# Fitting a nanobody to a mixed polar and nonpolar surface

How does a binder grip a surface where charged side chains lie among aromatic and aliphatic ones? Covering a nonpolar group releases water favorably, while covering a charge is costly unless it finds a partner. This site on 2,5-diamino-6-ribosylamino-4(3H)-pyrimidinone 5'-phosphate reductase poses both problems to a nanobody.

Target sequence: MIKPRTQLYMLMSLDGKISTGSNDSLDFDQDLPKITGVKEGLHQYYDIEKSTDINSFNTGRVMAKIGMNKPSKEIDKIPVTFIIADNSHLTLQGVINLCKRTKRLYLVTANKHHPAFSANQENLEIIFYEQKIDFIDLWSKLGSLYGMKRVTVQSGGNINALLLRDGLIDKVSVVIAPLIIGGKDTSTLVDGQSFASLKDLSKIVPLELISITKLKKSYLHLQYRVKK

Starting nanobody: EVQLVESGGGLVQPGGSLRLSCAASGFTSNNYSDSWVRQAPGKGLEWIGRINNKGITDYNPSLQSLVTISRDNSKNTLYLQMNSLRAEDTATYYCARTEYTSNGKTYWGQGTTVTVSS

The two are predicted to dock like this:
């Protein structure tokens, strides 16, 4: 089966954190612009983001965290197709807002009562799973039936871990911001269940360096190929 | 009970045209998306395009000028029109239907073979 070539594209601190704290009220998009020494180069992450793939994968939790459920305001449409995995985080307003923002929305859910089923949006399609979302099957469908050749993933540490451990990520591209955040419970680039035995060593994901780019204002951009 | 059956394959000369059919039977939902996919000998699957239940089409950009997907709802039949065929279009052509209701399954036809040869 064909699968899209998939990259994980994320902003993280030097110590690997992808959030400013352990709860959803703390968020990179809202908080990093307030930090002198970090804010000055932050635009470089978004500049590089513009050249990423025209198919973008994320979760409803992340969309809700960044305010997508809030009452609509002026929403600029972008030429990017979103694939959003969500069971319970998006409201009807959130789904409508995503449809207004994107070229096409593929809402992936295992919740038969998801608001998307009643959203009646022209550019909305639903990909349904009866029990839980099967990401291996999803990736096969995205390539074979939906014609996606490339996908960029920007999600939370738990989903990033799941996708990496299932072999669905081909490339890791990170922009490293010049800060240290710390915190045992603060989300990292890759979270998921901690390994507990030697049998888990096969789940470790080795990488091969593609490039190092020194950006302005103490930022770095690293790219790695996932070795399979 | 549910079934997709492709037909219309065969031998065609370079530059020629061919219309493939995919007859659907036994489906109870009208909430679905239909796709055409092909596999050349010794190659992987290649997505050709799709048409959703609202009639909106998407095409592989490399094939867009050569193919048209349509559906006749009265006959429950999906079509693939191919024009200006070349030797590299030789393949087995499959239709597939994904229902997005609580069933959520994808169904595949058996395929029909197209050979483009002088």
């Amino acid at each position: 089966m064909i699968k899209p070539r998939t990259q994980l594209y994320m902003l993280m601190s030097l110590d690997g954190k992808i959030s400013t704290g352990s709860n959803d009220s703390l968020d990179f998009d809202q908080d990093l612009p307030k930090i002198t020494g970090v804010k000055e180069g932050l635009h470089q992450y978004y500049d590089i983001e513009k050249s990423t793939d025209i198919n973008s994968f994320n979760t409803g939790r992340v969309m809700a965290k960044i305010g997508m459920n809030k009452p609509s305001k002026e929403i600029d449409k972008i030429p990017v197709t979103f694939i959003i995995a969500d069971n319970s985080h998006l409201t009807l307003q959130g789904v409508i807002n995503l449809c207004k923002r994107t070229k096409r929305l593929y809402l992936v859910t295992a919740n038969k009562h998801h608001p998307a089923f009643s959203a009646n949006q022209e550019n909305l399609e639903i990909i349904f799973y009866e029990q839980k979302i099967d990401f291996i099957d999803l990736w096969s469908k995205l390539g074979s039936l939906y014609g996606m050749k490339r996908v960029t993933v920007q999600s939370g540490g738990n989903i990033n871990a799941l996708l990496l451990r299932d072999g669905l990520i081909d490339k890791v591209s990170v922009v490293i911001a010049p800060l240290i955040i710390g915190g045992k419970d603060t989300s990292t680039l890759v979270d998921g269940q901690s390994f507990a035995s030697l049998k888990d060593l096969s789940k470790i994901v080795p990488l091969e360096l593609i490039s190092i780019t020194k950006l302005k204002k103490s930022y770095l951009h690293l790219q790695y190929r996932v070795k399979k | 009970e549910v079934q997709l059956v492709e037909s219309g394959g065969g031998l065609v000369q370079p530059g020629g045209s061919l219309r493939l059919s995919c007859a659907a039977s036994g489906f109870t939902s009208n909430n679905y998306s239909d796709s055409w996919v092909r596999q050349a000998p010794g190659k992987g699957l290649e997505w050709i395009g799709r048409i959703n239940n609202k009639g909106i089409t998407d095409y592989n950009p490399s094939l867009q000028s050569l193919v048209t997907i349509s559906r006749d709802n009265s006959k429950n039949t999906l079509y693939l029109q191919m024009n200006s065929l070349r030797a590299e279009d030789t393949a087995t052509y499959y239709c597939a239907r994904t229902e997005y209701t609580s069933n959520g399954k994808t169904y595949w036809g058996q395929g029909t073979t197209v050979t483009v040869s002088s």

Every outcome and structure here reflects a computational prediction, not a laboratory measurement. Numbering runs sequentially along each chain, not by an antibody scheme. Each variant is compared with the current lead, initially the starting nanobody, and all mutations are in the binder.

## Arginine 50 to tryptophan

Does this CDR2 mutation strengthen or weaken the predicted complex?

Result: It weakens it greatly and is dropped.

Arg50 forms a salt bridge with target Glu125, hydrogen-bonds to Tyr106 and rests against Tyr146, despite the target's positive Arg104 nearby. With tryptophan, no reliable binding arrangement emerges, plausibly because a bulky neutral ring cannot replace those polar bonds.

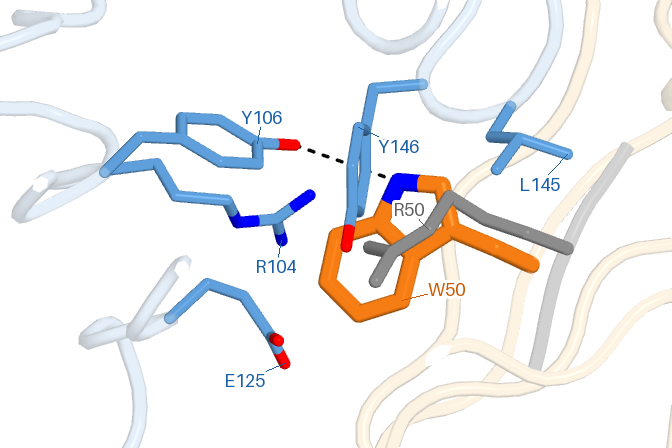
Arginine 50 to tryptophan, with the old side chain gray, the new one orange, and target residues including Tyr106 and Glu125 blue. Here and below, any dashes link polar atoms that lie close in one sampled model; the text follows the consensus of the predictions, so the two can differ.

## Aspartate 58 to phenylalanine

Does phenylalanine here in CDR2 leave predicted binding unchanged?

Result: No, it goes up, and this variant becomes the current lead.

A salt bridge with target Arg104 gives way to packing against the same residue, while binder Ser35 loses its packing with target Leu145. An aromatic face may suit arginine's flat, charged group while being easier to dehydrate than aspartate.

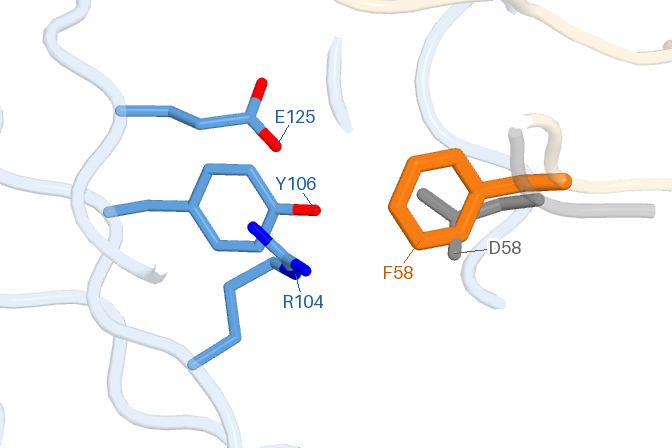
Aspartate 58 to phenylalanine, with target Arg104, Tyr106 and Glu125.

## Tyrosine 100 to leucine

What does this CDR3 mutation do to predicted affinity?

Result: It lowers it sharply, so tyrosine stays.

In the current lead, Tyr100 lies against target Glu125 and hydrogen-bonds to it. Leucine only grazes target Phe117, Ile126 and Tyr146, suggesting that the hydroxyl, the ring's reach or both matter.

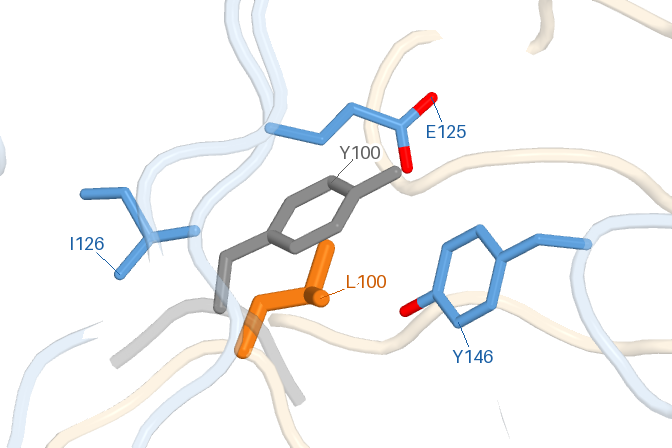
Tyrosine 100 to leucine, with target Glu125, Ile126 and Tyr146.

## Arginine 50 to glutamate

Would you expect reversing this charge to loosen the binder's hold?

Result: Yes, the modelled hold loosens greatly, and arginine stays.

Arginine's links to target Glu125, Tyr106 and Tyr146 give way to an uncertain placement of the binder. Glutamate probably repels Glu125, outweighing any attraction to target Arg104.

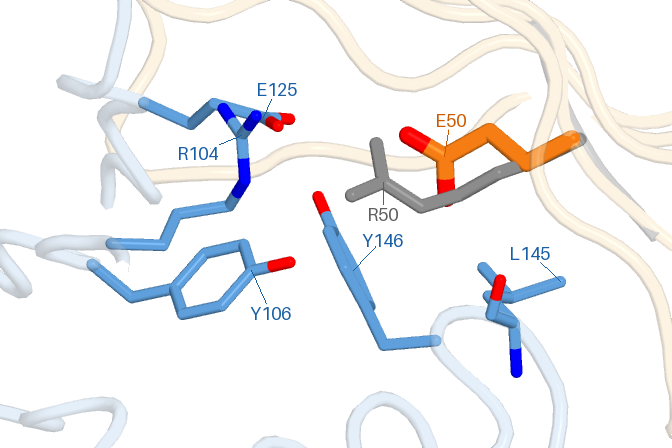
Arginine 50 to glutamate, overlaid on the earlier design's pose, with target Arg104, Tyr106 and Glu125.

## Glycine 104 to valine

Would valine in CDR3 help or hurt the predicted interaction?

Result: It hurts badly and is set aside.

Binder Gly104 just brushes target Phe128, yet the valine variant cannot be placed with confidence. A branched side chain may crowd the loop or forbid a backbone shape that glycine allows.

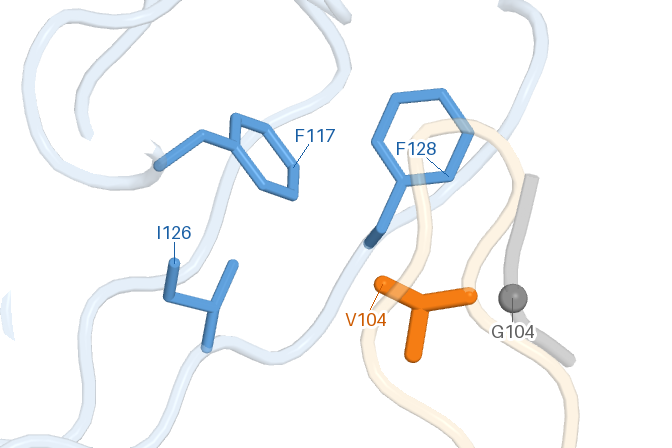
Glycine 104 to valine, with target Phe117, Ile126 and Phe128.

## Phenylalanine 58 to lysine

Relative to the current lead, would lysine be expected to raise or lower binding?

Result: Lower it, most likely by a lot. Phenylalanine remains.

The ring's packing against target Arg104 is gone, and no dependable complex is predicted. Repulsion between two positive side chains is a reasonable explanation.

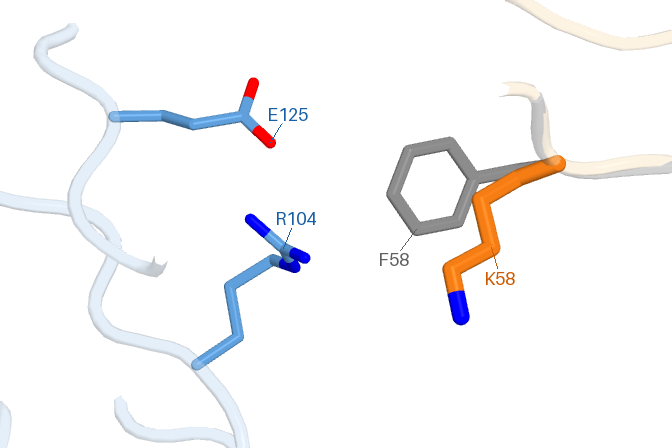
Phenylalanine 58 to lysine, overlaid on the earlier design's pose, with target Arg104 and Glu125.

## Glutamate 99 to aspartate

Does shortening this CDR3 acid strengthen or weaken the modelled complex?

Result: It strengthens it, and Asp99 joins Phe58 in the current lead.

Neither acid touches the target consistently, although binder Ser35 regains its packing against target Leu145. The effect may be indirect, through loop shape, but the contacts do not settle it.

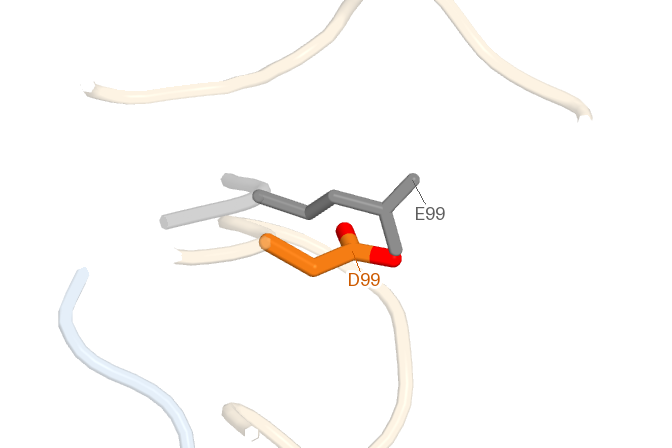
Glutamate 99 to aspartate, with no target residue near enough to draw.

## Asparagine 103 to threonine

Does this CDR3 mutation leave computed binding unchanged?

Result: No, it goes up, and Thr103 is carried forward.

Asparagine skims target Phe128, Tyr129 and Glu130, while threonine skims only Phe128 and Glu130. Binder Lys54 also stops packing against target Glu122. These contacts do not explain the gain.

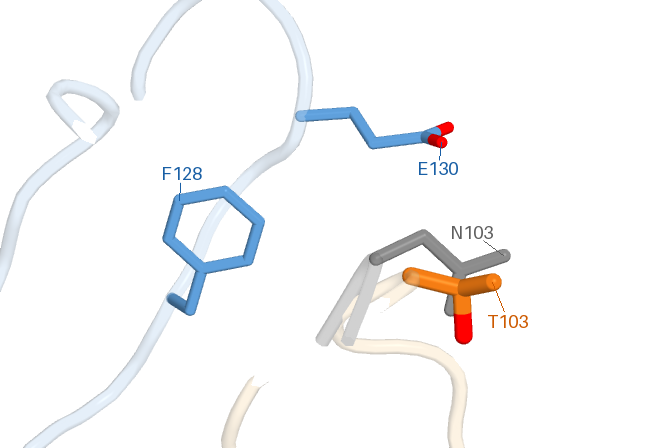
Asparagine 103 to threonine, with target Phe128 and Glu130.

## Phenylalanine 58 to glutamine

What does a neutral amide here do to predicted affinity?

Result: It lowers it steeply, so Phe58 stays.

Where phenylalanine packs against target Arg104, glutamine makes only glancing contact with Arg104, Tyr106 and Tyr146. Among other shifts, binder Arg50 comes near Arg104's like charge, and binder Lys54 loses its hydrogen bond to target Gln121. Since glutamine is uncharged, losing the ring probably contributes to lysine's result too.

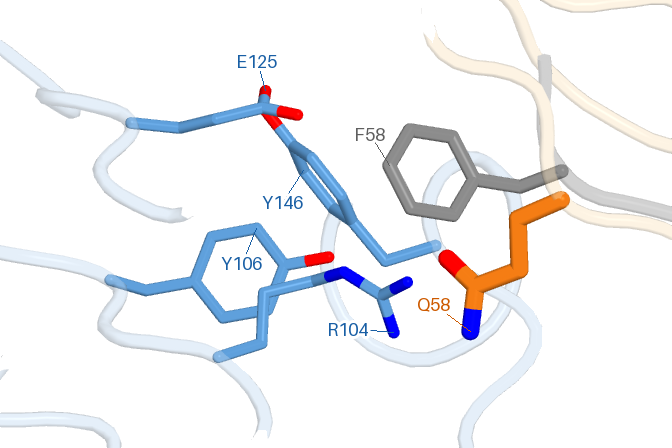
Phenylalanine 58 to glutamine, with target Arg104, Tyr106 and Tyr146.

## Glycine 104 to serine

Would you expect so small a side chain to loosen the hold?

Result: Yes, the predicted hold loosens, and glycine is kept.

In the current lead, Gly104's backbone hydrogen-bonds to target Lys141. Serine preserves that bond and adds packing against target Tyr129, so the contacts do not account for the decline. As with valine, the loop may prefer glycine's backbone freedom.

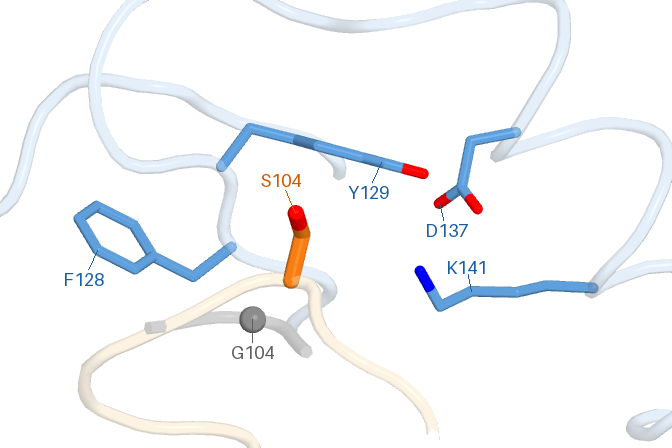
Glycine 104 to serine, with target Phe128, Tyr129 and Lys141.

## Lysine 54 to tyrosine

Would this CDR2 mutation help or hurt the modelled interaction?

Result: It hurts, and lysine remains.

Lys54 hydrogen-bonds to the target backbone at Gln121 and Leu124. Tyrosine instead leans on target Glu122, while binder Leu45 and Trp108 lose their packing with target Met1. Lysine's flexible chain and ammonium tip seem better suited to backbone carbonyls.

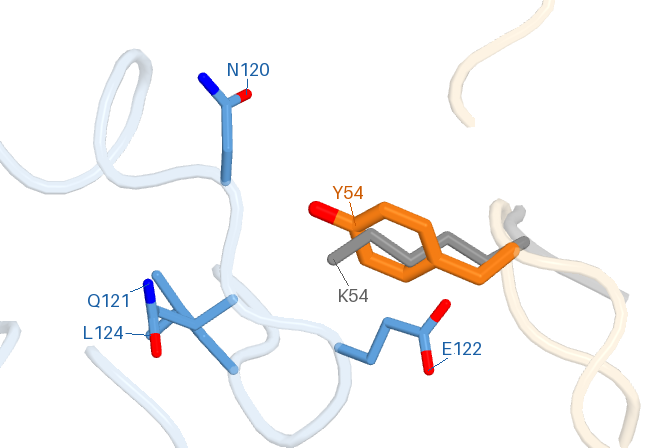
Lysine 54 to tyrosine, with target Gln121, Glu122 and Leu124.

## Serine 102 to threonine

Would an extra methyl group in CDR3 be expected to raise or lower binding?

Result: Neither; it likely stays about the same, and the current lead keeps serine.

Both residues lightly touch target Phe128 and Glu130, so the methyl apparently fits without adding anything useful.

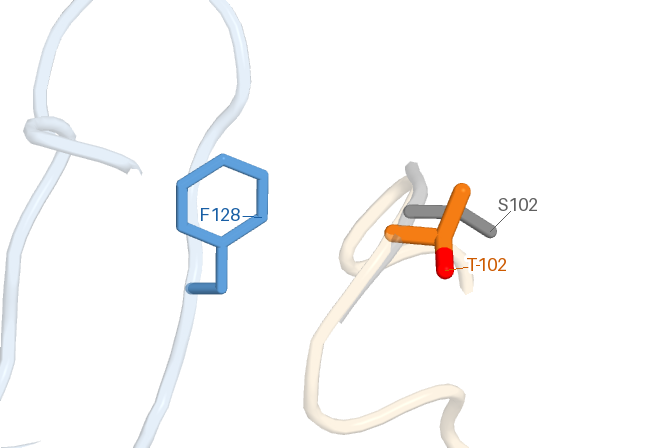
Serine 102 to threonine, with target Phe128.

## Arginine 50 to phenylalanine

Does a ring smaller than tryptophan's strengthen or weaken the current lead's predicted complex?

Result: It weakens it severely and is discarded.

The binder has no trustworthy orientation. Phenylalanine could in principle pack against target Tyr146 as arginine does, but it cannot reproduce the polar bonds to Glu125 and Tyr106.

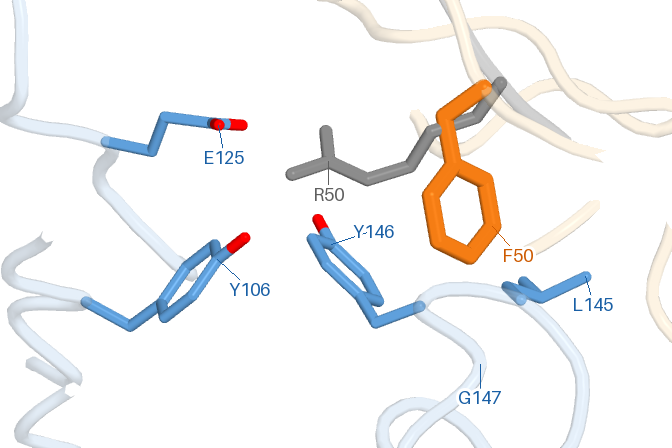
Arginine 50 to phenylalanine, overlaid on the earlier design's pose, with target Tyr106, Glu125 and Tyr146.

## Serine 102 to lysine

Does adding a positive charge here leave predicted binding unchanged?

Result: No, it goes down, so serine stays.

Like serine, lysine only grazes target Phe128 and Glu130, forming no salt bridge. Binder Lys54 trades its hydrogen bond to target Leu124 for packing against Glu122, which may signal an unfavorable shift in fit.

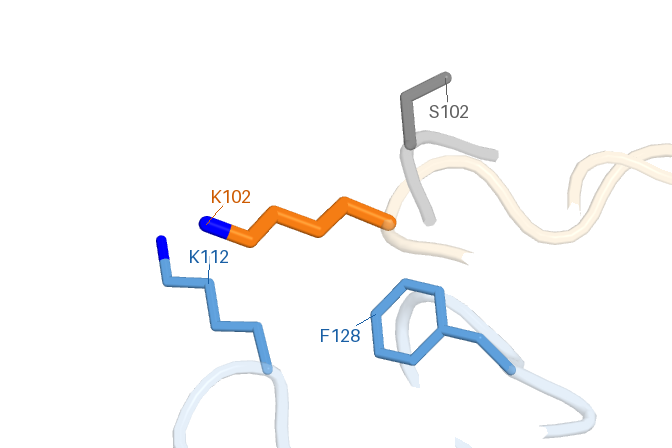
Serine 102 to lysine, with target Lys112 and Phe128.

## Arginine 50 to methionine

What does a flexible, uncharged chain here do to computed affinity?

Result: It lowers it greatly, and Arg50 is retained.

Arginine's contacts with target Glu125, Tyr106 and Tyr146 again give way to an unresolved complex. Methionine is slender, so missing charge and hydrogen bonds explain this position's results better than bulk alone.

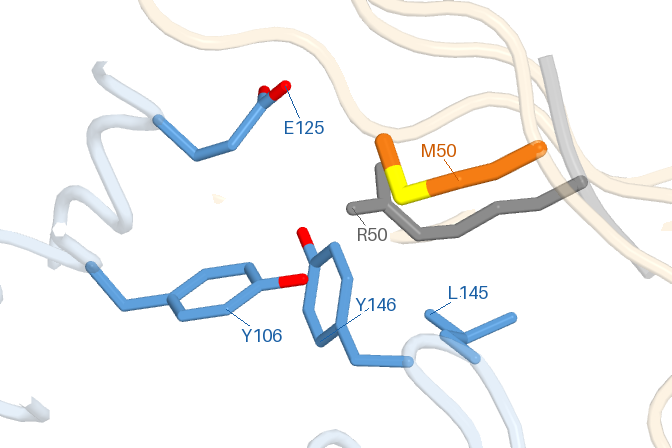
Arginine 50 to methionine, with target Tyr106, Glu125 and Tyr146.

## What this target wants from a binder

The best design combines aspartate 58 to phenylalanine, glutamate 99 to aspartate and asparagine 103 to threonine. Its interface is confidently modelled, and its predicted binding is far better than the starting nanobody's.

Final sequence: EVQLVESGGGLVQPGGSLRLSCAASGFTSNNYSDSWVRQAPGKGLEWIGRINNKGITFYNPSLQSLVTISRDNSKNTLYLQMNSLRAEDTATYYCARTDYTSTGKTYWGQGTTVTVSS

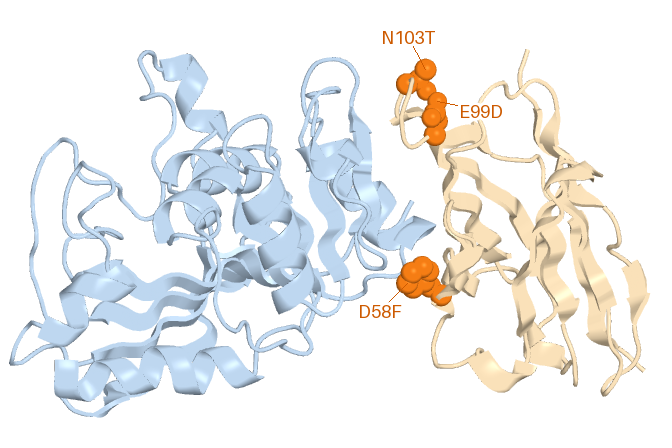
The final complex, with the target pale blue, the binder pale orange and the mutated side chains as orange spheres.

The predictions favor polar partners for target Glu125: arginine at binder position 50, supported by hydrogen bonds from Asn52 and Tyr100. They also favor an aromatic ring at 58 against target Arg104, and lysine at 54 to reach the target backbone. Binder Ser35, Trp47, Thr106 and Trp108 cover target Leu145, while Leu45 and Trp108 meet target Met1, though no variant tests these positions.

In CDR3, the predictions prefer aspartate at 99, threonine at 103, glycine at 104 and a small hydroxyl side chain at 102, for reasons the contacts leave largely open. They argue against neutral or acidic replacements at 50, lysine or glutamine at 58, tyrosine at 54, leucine at 100, lysine at 102, and even a small side chain at 104.